# Substitutions in a nanobody against a nuclear transport factor 2 family protein

Target, a nuclear transport factor 2 family protein from Actinomycetota: MTTHTAFDLARFTRATEERDARALLEAYAEDAEVRIVDRNNPPRTPQVLKGREAIRPWLEDTYSRDMTHHVVDPVVGGDRVALTTLCRYPDGTNVHCACTAELSDGLITRQTVVQVWDE

Starting nanobody, numbered sequentially along the chain: QVQLQESGGGLVQAGGSLRLSCATSTHLLSYYDMAWFRQAPGKEREFVAVLFGSNGKTDYANSVKNRFTISRDNAKNTVYLQMNSLKPEDTAVYYCAAAFGLSPRAKASEVSNWGQGTQVTVSS

Here is the predicted structure of the unmutated complex.
Amino acid sequence: MTTHTAFDLARFTRATEERDARALLEAYAEDAEVRIVDRNNPPRTPQVLKGREAIRPWLEDTYSRDMTHHVVDPVVGGDRVALTTLCRYPDGTNVHCACTAELSDGLITRQTVVQVWDE
Amino acid sequence: QVQLQESGGGLVQAGGSLRLSCATSTHLLSYYDMAWFRQAPGKEREFVAVLFGSNGKTDYANSVKNRFTISRDNAKNTVYLQMNSLKPEDTAVYYCAAAFGLSPRAKASEVSNWGQGTQVTVSS
Repeated sequence: MTTHTAFDLARFTRATEERDARALLEAYAEDAEVRIVDRNNPPRTPQVLKGREAIRPWLEDTYSRDMTHHVVDPVVGGDRVALTTLCRYPDGTNVHCACTAELSDGLITRQTVVQVWDE
Repeated sequence: QVQLQESGGGLVQAGGSLRLSCATSTHLLSYYDMAWFRQAPGKEREFVAVLFGSNGKTDYANSVKNRFTISRDNAKNTVYLQMNSLKPEDTAVYYCAAAFGLSPRAKASEVSNWGQGTQVTVSS
């Protein structure tokens, strides 16, 4: 076994597409931070979720919705990952989520999400 | 999952006022976008009002604009809907909703976390 745990992209992708919030939370370090930039959270005042205690309800809410998720264009390199999640509600509304994250010991320590919706 | 409990519904004459409350189980209320929806018999849940957590902005359905006000008290973990100048067409079950990333005219499909609802009946 190596001295480092690599980020498990396949597991992260499966958890995303299966809407498994518990498995997704396991990808985050205990003190991880998620920064969200979107129509309600412009770059000057992003929403910042600090630690698993704030990240958990965000994941639970997002992935309990009747919305599909499809991970595309993943790049994993060194201590970083980038990917896009294409999301769709049953009424045809699309959400486009671009994600970049910093990694340590295979876990997300800092993530930025930029997302847009059909209006 | 955040627990949501609505209260303050009841029977009121047209032109009257009510204030609905939504008690939440979270000390992290400011992270959430909070919304009120309503459902009249035989109809789909429809958007009433939203308060965005991160910036405090509000938006309203056209049918309630200037009559209803959404607000929150983070110290009490509670969201309110002040309803003035009530009309018989406001009769419905009112639901509190909590979510991350609601659209400006929040859609019911964006919500997976609802309260149990409180009945508002406006008599003519």

None of these binders was made or assayed; all structures and binding effects were computed.

## Y31P

Predicted affinity decreased with Y31P in CDR1. Proline kept the backbone hydrogen bond to target Q47 but lost the tyrosine's packing against target L49 and A54, which suggested that covering some of this nonpolar patch mattered. The starting design remained the incumbent.

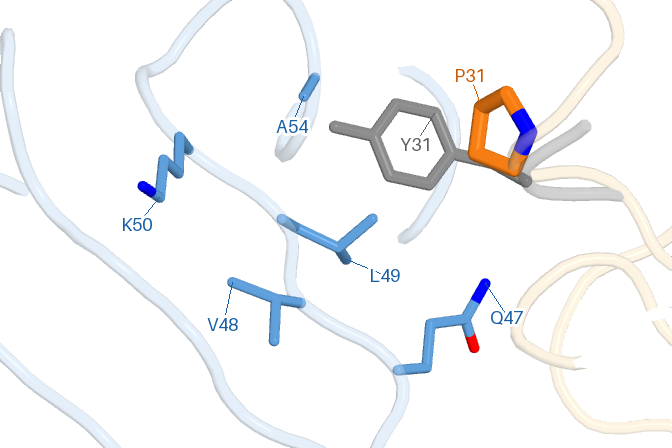
Y31P near target Q47, L49 and A54, with the old side chain gray, the new one orange and target residues blue. The close-ups each come from a single predicted structure, whose polar contacts are dashed; some don't hold up in repeat predictions, and the text doesn't count them.

## F100D

F100D in CDR3 was predicted to weaken binding greatly. Phenylalanine had rested against target L49, P57, W58 and D61, its backbone hydrogen-bonded to D61 and R65. The mutant could not be placed reliably, but a short acid would plausibly suit neither the nonpolar surface nor the charge of target D61.

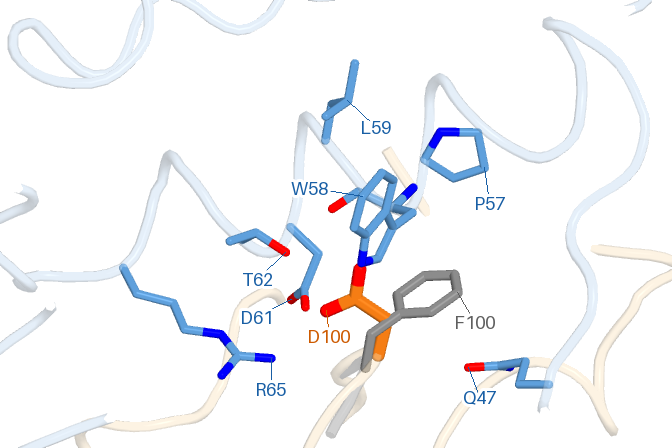
F100D, overlaid on the incumbent's pose, near target P57, W58, D61 and R65.

## Y31T/F100Y/K107Q

Y31T/F100Y/K107Q was expected to hurt badly. Binder T31 no longer reached target A54, Y100 lost target L49, and Q107 in CDR3 hydrogen-bonded to target D91 in place of T93. Reduced nonpolar packing may have contributed, though no substitution could be blamed individually.

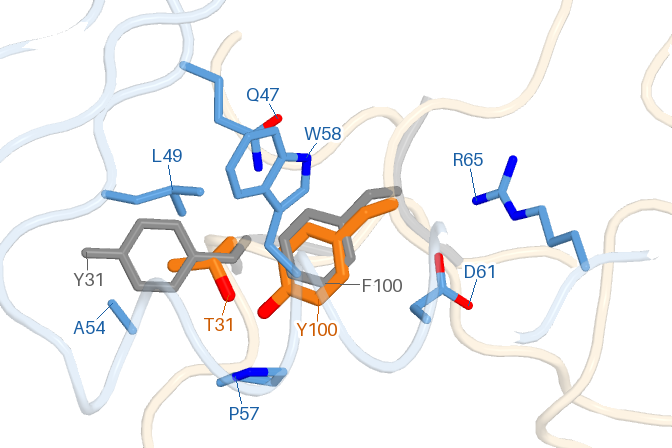
F100Y and Y31T near target L49, A54, P57 and W58.

## S112N

S112N in CDR3 was predicted to be neutral and was not kept. Serine had packed against and hydrogen-bonded to target S64. Asparagine bonded to both the side chain and backbone of that residue but lost the packing, apparently an even trade.

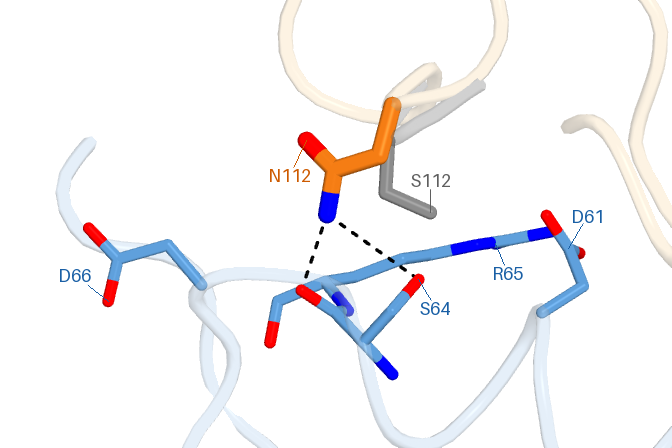
S112N near target D61, S64 and R65.

## Y32T

The CDR1 substitution Y32T was predicted to be deleterious. Tyrosine had only grazed target P57, and threonine made no consistent contact, while binder G101 gained a backbone hydrogen bond to target R65. These contacts did not readily explain the decline.

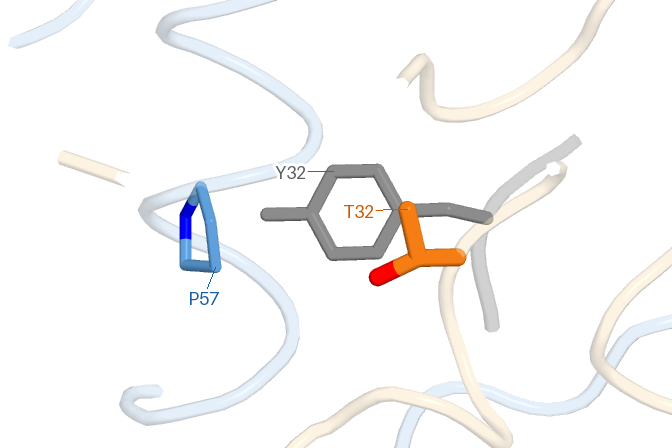
Y32T near target P57.

## S54Y/F100Y/S103I

Predicted affinity fell steeply with S54Y/F100Y/S103I. In CDR2, Y54 exchanged a hydrogen bond to target N41 for one to the N40 backbone and lay against N40, N41 and P42. In CDR3, I103 lost a marginal contact with target R39, while Y100 kept the phenylalanine's contacts. Burying the added hydroxyl might have been costly, but the cause was not isolated.

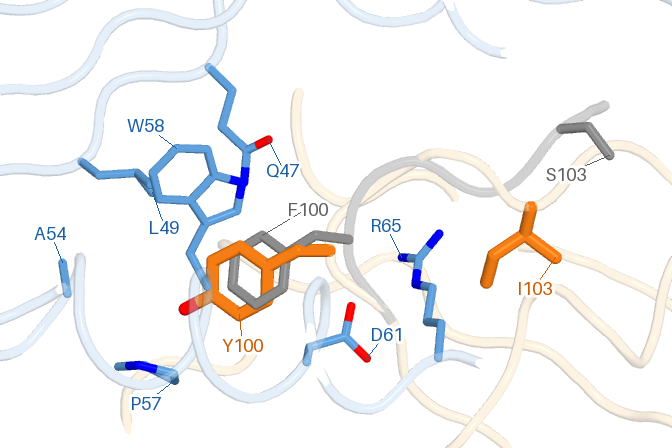
F100Y and S103I with target L49, P57, W58 and D61.

## Y32F

Y32F left predicted affinity about the same, and the incumbent stood. Phenylalanine brushed target P57 as tyrosine had, so the hydroxyl seemed dispensable. Set beside Y32T, this suggested that the ring mattered, perhaps by supporting the binder's loops.

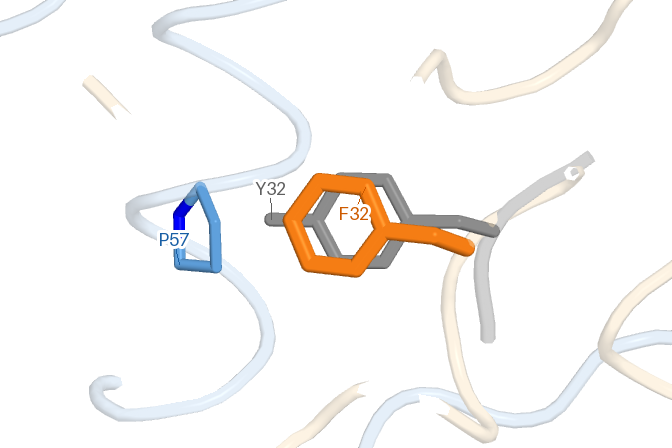
Y32F near target P57.

## G101R

G101R in CDR3 was predicted to be strongly deleterious. Glycine had made only glancing contact with target R39, R65 and W117. Arginine packed against W117 and formed a backbone hydrogen bond to R65, but binder F100 lost its own bond there, and binder S112 switched its hydrogen bond from target S64 to D61. The added bulk probably displaced the loop.

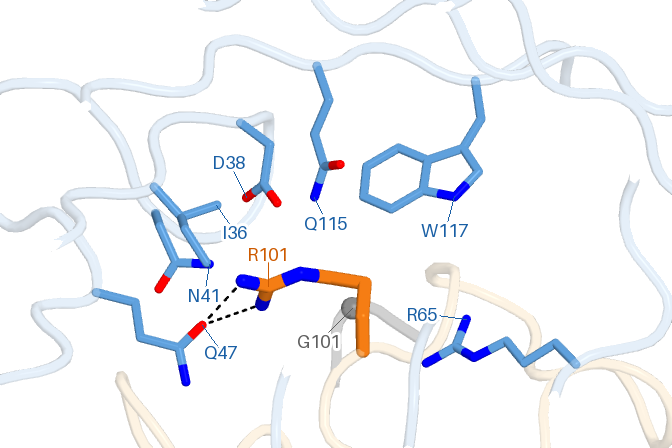
G101R near target D38, R65 and W117.

## F100R

A large decrease in predicted affinity followed F100R. No dependable binding geometry emerged, leaving the new contacts unknown. With either charge now disfavored, the surface around target P57 and W58 appeared to prefer the phenylalanine's nonpolar ring.

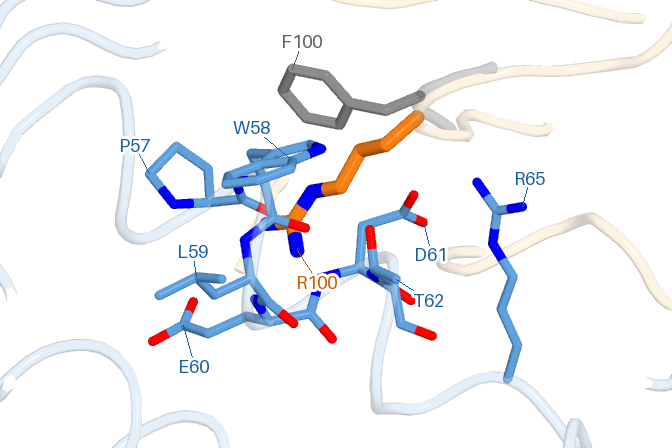
F100R, overlaid on the incumbent's pose, near target P57, W58 and D61.

## S109K

S109K in CDR3 was predicted to strengthen binding. Serine had scarcely reached target Y89 and D91, whereas lysine lay along Y89, D91 and T93, forming a salt bridge with D91 and a hydrogen bond to T93. Binder K107 also gained a salt bridge with target E119. Length and positive charge seemed to suit this site, and the mutant became the incumbent.

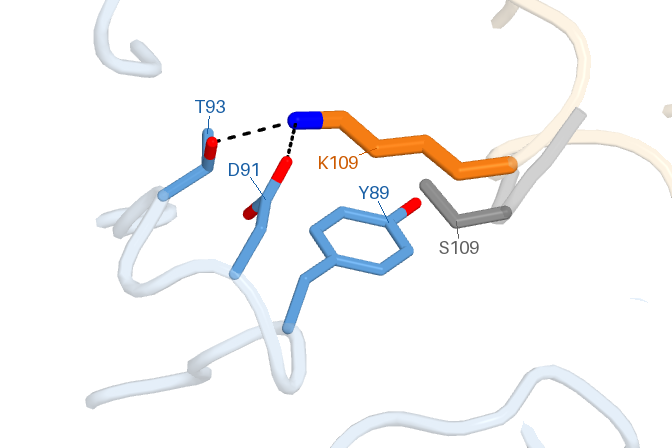
S109K near target Y89, D91 and T93.

## L28V/Y32W/P104T

L28V/Y32W/P104T was expected to make little difference and was not adopted. In CDR1, V28 loosened contact with target E53, while W32 settled against target P57 and D61. In CDR3, T104 replaced packing against target R39, N40 and W117 with a hydrogen bond to N40. Binder N113 gained a bond to target D61, and binder K107 lost its salt bridge. Gains and losses may have cancelled.

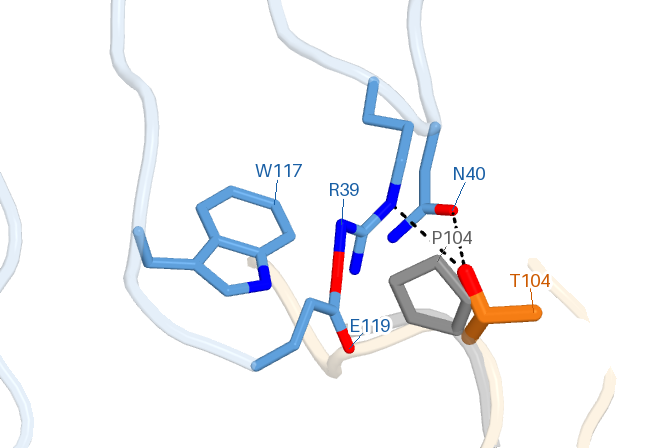
P104T near target R39, N40 and W117.

## Y31N

Predicted affinity held steady with Y31N, so tyrosine stayed. Asparagine retained the backbone bond to target Q47 and contact with L49, while binder L28 took over the packing against target A54. Binder K107 lost its salt bridge. Position 31 apparently did not require an aromatic ring.

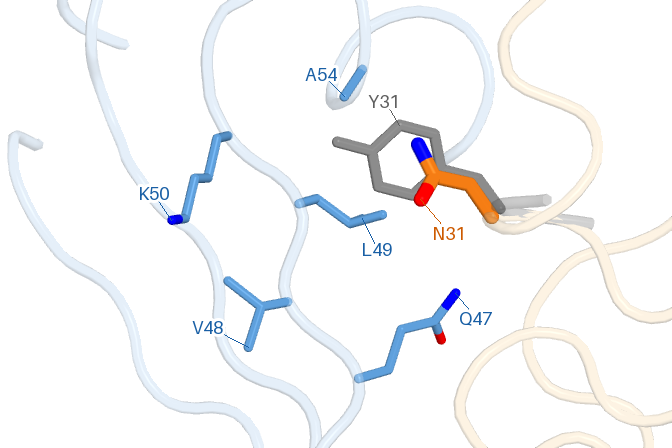
Y31N near target Q47, L49 and A54.

## S54N

Predicted affinity increased with S54N, which joined S109K in the incumbent. Asparagine preserved the serine's hydrogen bond to target N41 and packing against Q47, and added bonds to the target backbone at T45 and P46. The amide's longer reach probably outweighed the loss of binder P104's contact with target N40 and of the K107 salt bridge.

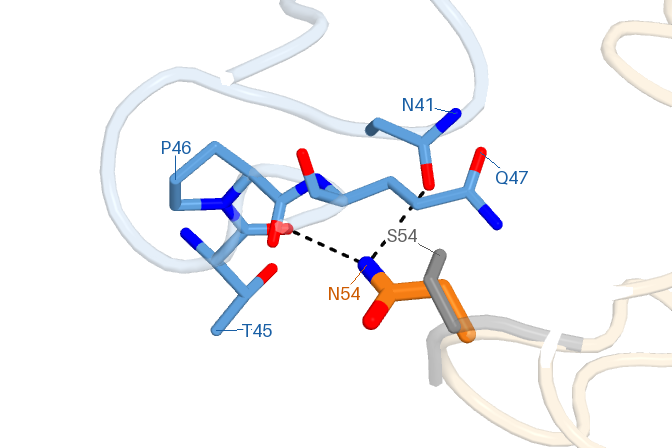
S54N near target N41, T45, P46 and Q47.

## Y31L/F52I/E110M

Y31L/F52I/E110M was expected to help, and all three substitutions were carried forward. Each position kept its partners: L31 with target Q47, L49 and A54, I52 in CDR2 with target N40, and M110 in CDR3 with target R65 and Y89. Binder P104 lost its packing against target R39 and W117. The contacts did not explain the gain, although aliphatic side chains might have fitted more comfortably.

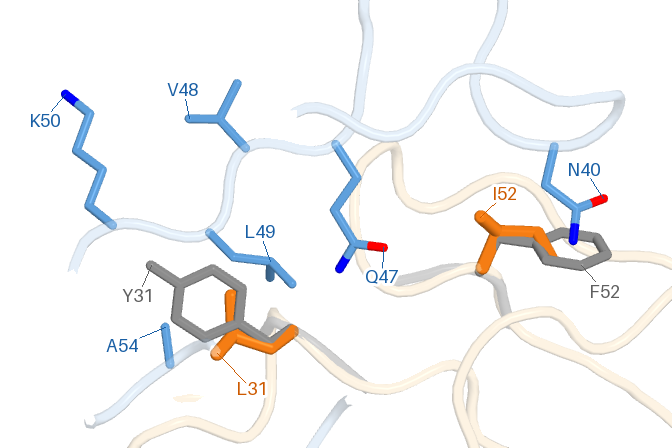
Y31L and F52I near target N40, Q47, L49 and A54.

## I52R/N54S/R105G

I52R/N54S/R105G was predicted to weaken binding sharply. Returning to serine at 54 removed the bonds to target T45 and P46. Binder R52 still met target N40, and CDR3 position 105 had no stable contact before or after. Elsewhere, binder L31, N55 and S103 lost contacts with target L49, N40 and W117, respectively. The reversion likely accounted for part of the damage.

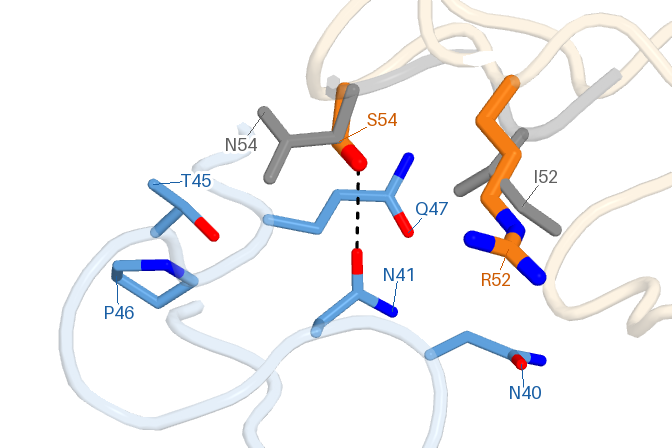
N54S and I52R near target N40, N41, T45 and P46.

## S112R

No appreciable change in binding was predicted for S112R, and serine was retained. Arginine hydrogen-bonded to the backbone of target S64 instead of its side chain and extended the packing to R65, while binder K109 stopped packing against target T93. As with S112N, the position seemed tolerant of polar replacements.

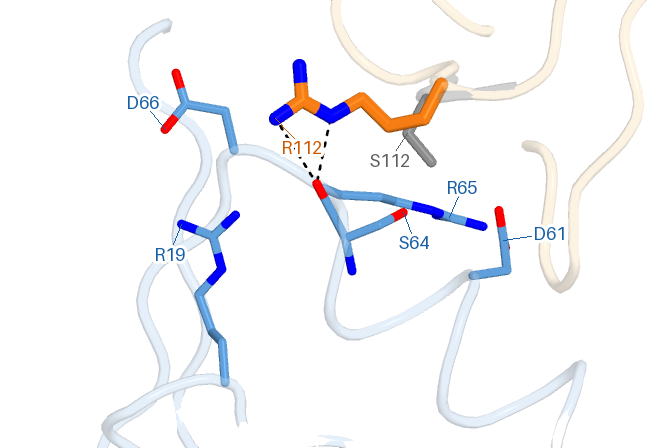
S112R near target S64 and R65.

## L28A/N54R/G101Y

Predicted affinity dropped heavily with L28A/N54R/G101Y. Binder A28 lost target E53, and R54 gave up hydrogen bonds to target N41 and T45. Binder Y101 engaged target R65 and W117, but F100 lost its backbone bond to R65, as with G101R. Binder H27 and L31 also shed contacts, and a new bond from binder D33 to target N40 apparently could not compensate.

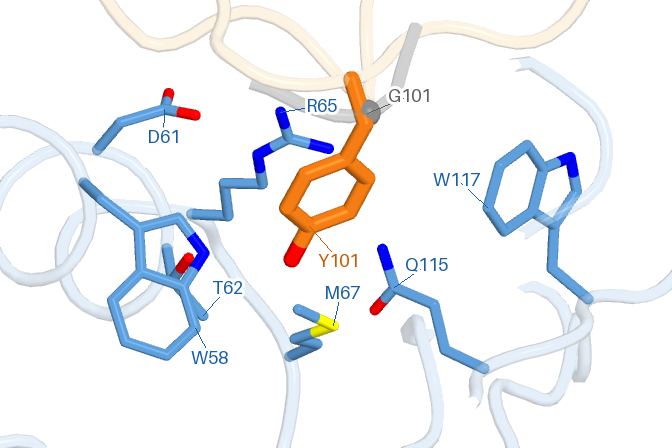
G101Y near target W58, R65 and W117.

## F100R/G101I/S103D

F100R/G101I/S103D was expected to hurt severely. Binder R100 lost target P57 and the backbone bond to R65. Binder I101 and D103 both met target W117, with D103 adding a hydrogen bond there and a salt bridge to target R39. However, binder L31 lost target Q47 and L49, and M110 lost its bond to target R65, suggesting a wider disturbance. F100R alone had already been strongly disfavored.

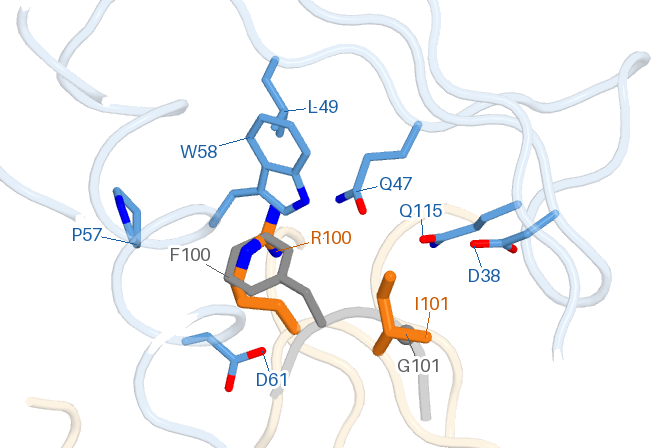
F100R and G101I near target P57, W58 and D61.

## Y31L/F52I/S54N/S109K/E110M

The best design carried these five substitutions. It had a confidently modelled interface and was predicted to bind far more strongly than the starting nanobody.

Final sequence: QVQLQESGGGLVQAGGSLRLSCATSTHLLSLYDMAWFRQAPGKEREFVAVLIGNNGKTDYANSVKNRFTISRDNAKNTVYLQMNSLKPEDTAVYYCAAAFGLSPRAKAKMVSNWGQGTQVTVSS

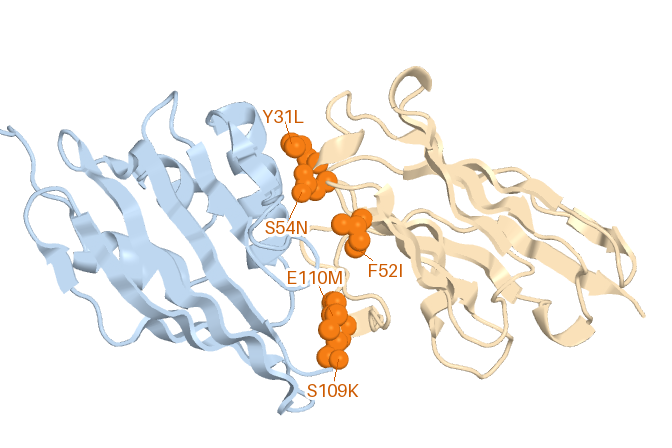
The whole final complex, with the target pale blue, the binder pale orange and side chains differing from the start as orange spheres.

The predictions favored a CDR3 with phenylalanine at 100, lying against target P57 and W58 with its backbone bonded to D61 and R65, followed by glycine at 101. The gains traceable to single substitutions came from longer polar side chains: lysine at 109 pairing with target D91, and asparagine at 54 reaching the target backbone at T45 and P46. Aliphatic residues at binder positions 31, 52 and 110, facing target L49, N40 and Y89, were favored as a set. Binder position 32 appeared to need an aromatic ring, whereas 112 accepted varied polar residues.

The predictions argued against a charge at binder position 100, bulk at 101, proline at 31 and threonine at 32. Tyrosine at 100 and large residues at 54 also fared poorly, though only alongside other substitutions. Added contacts were generally not expected to help when the backbone bond from binder F100 to target R65 was lost.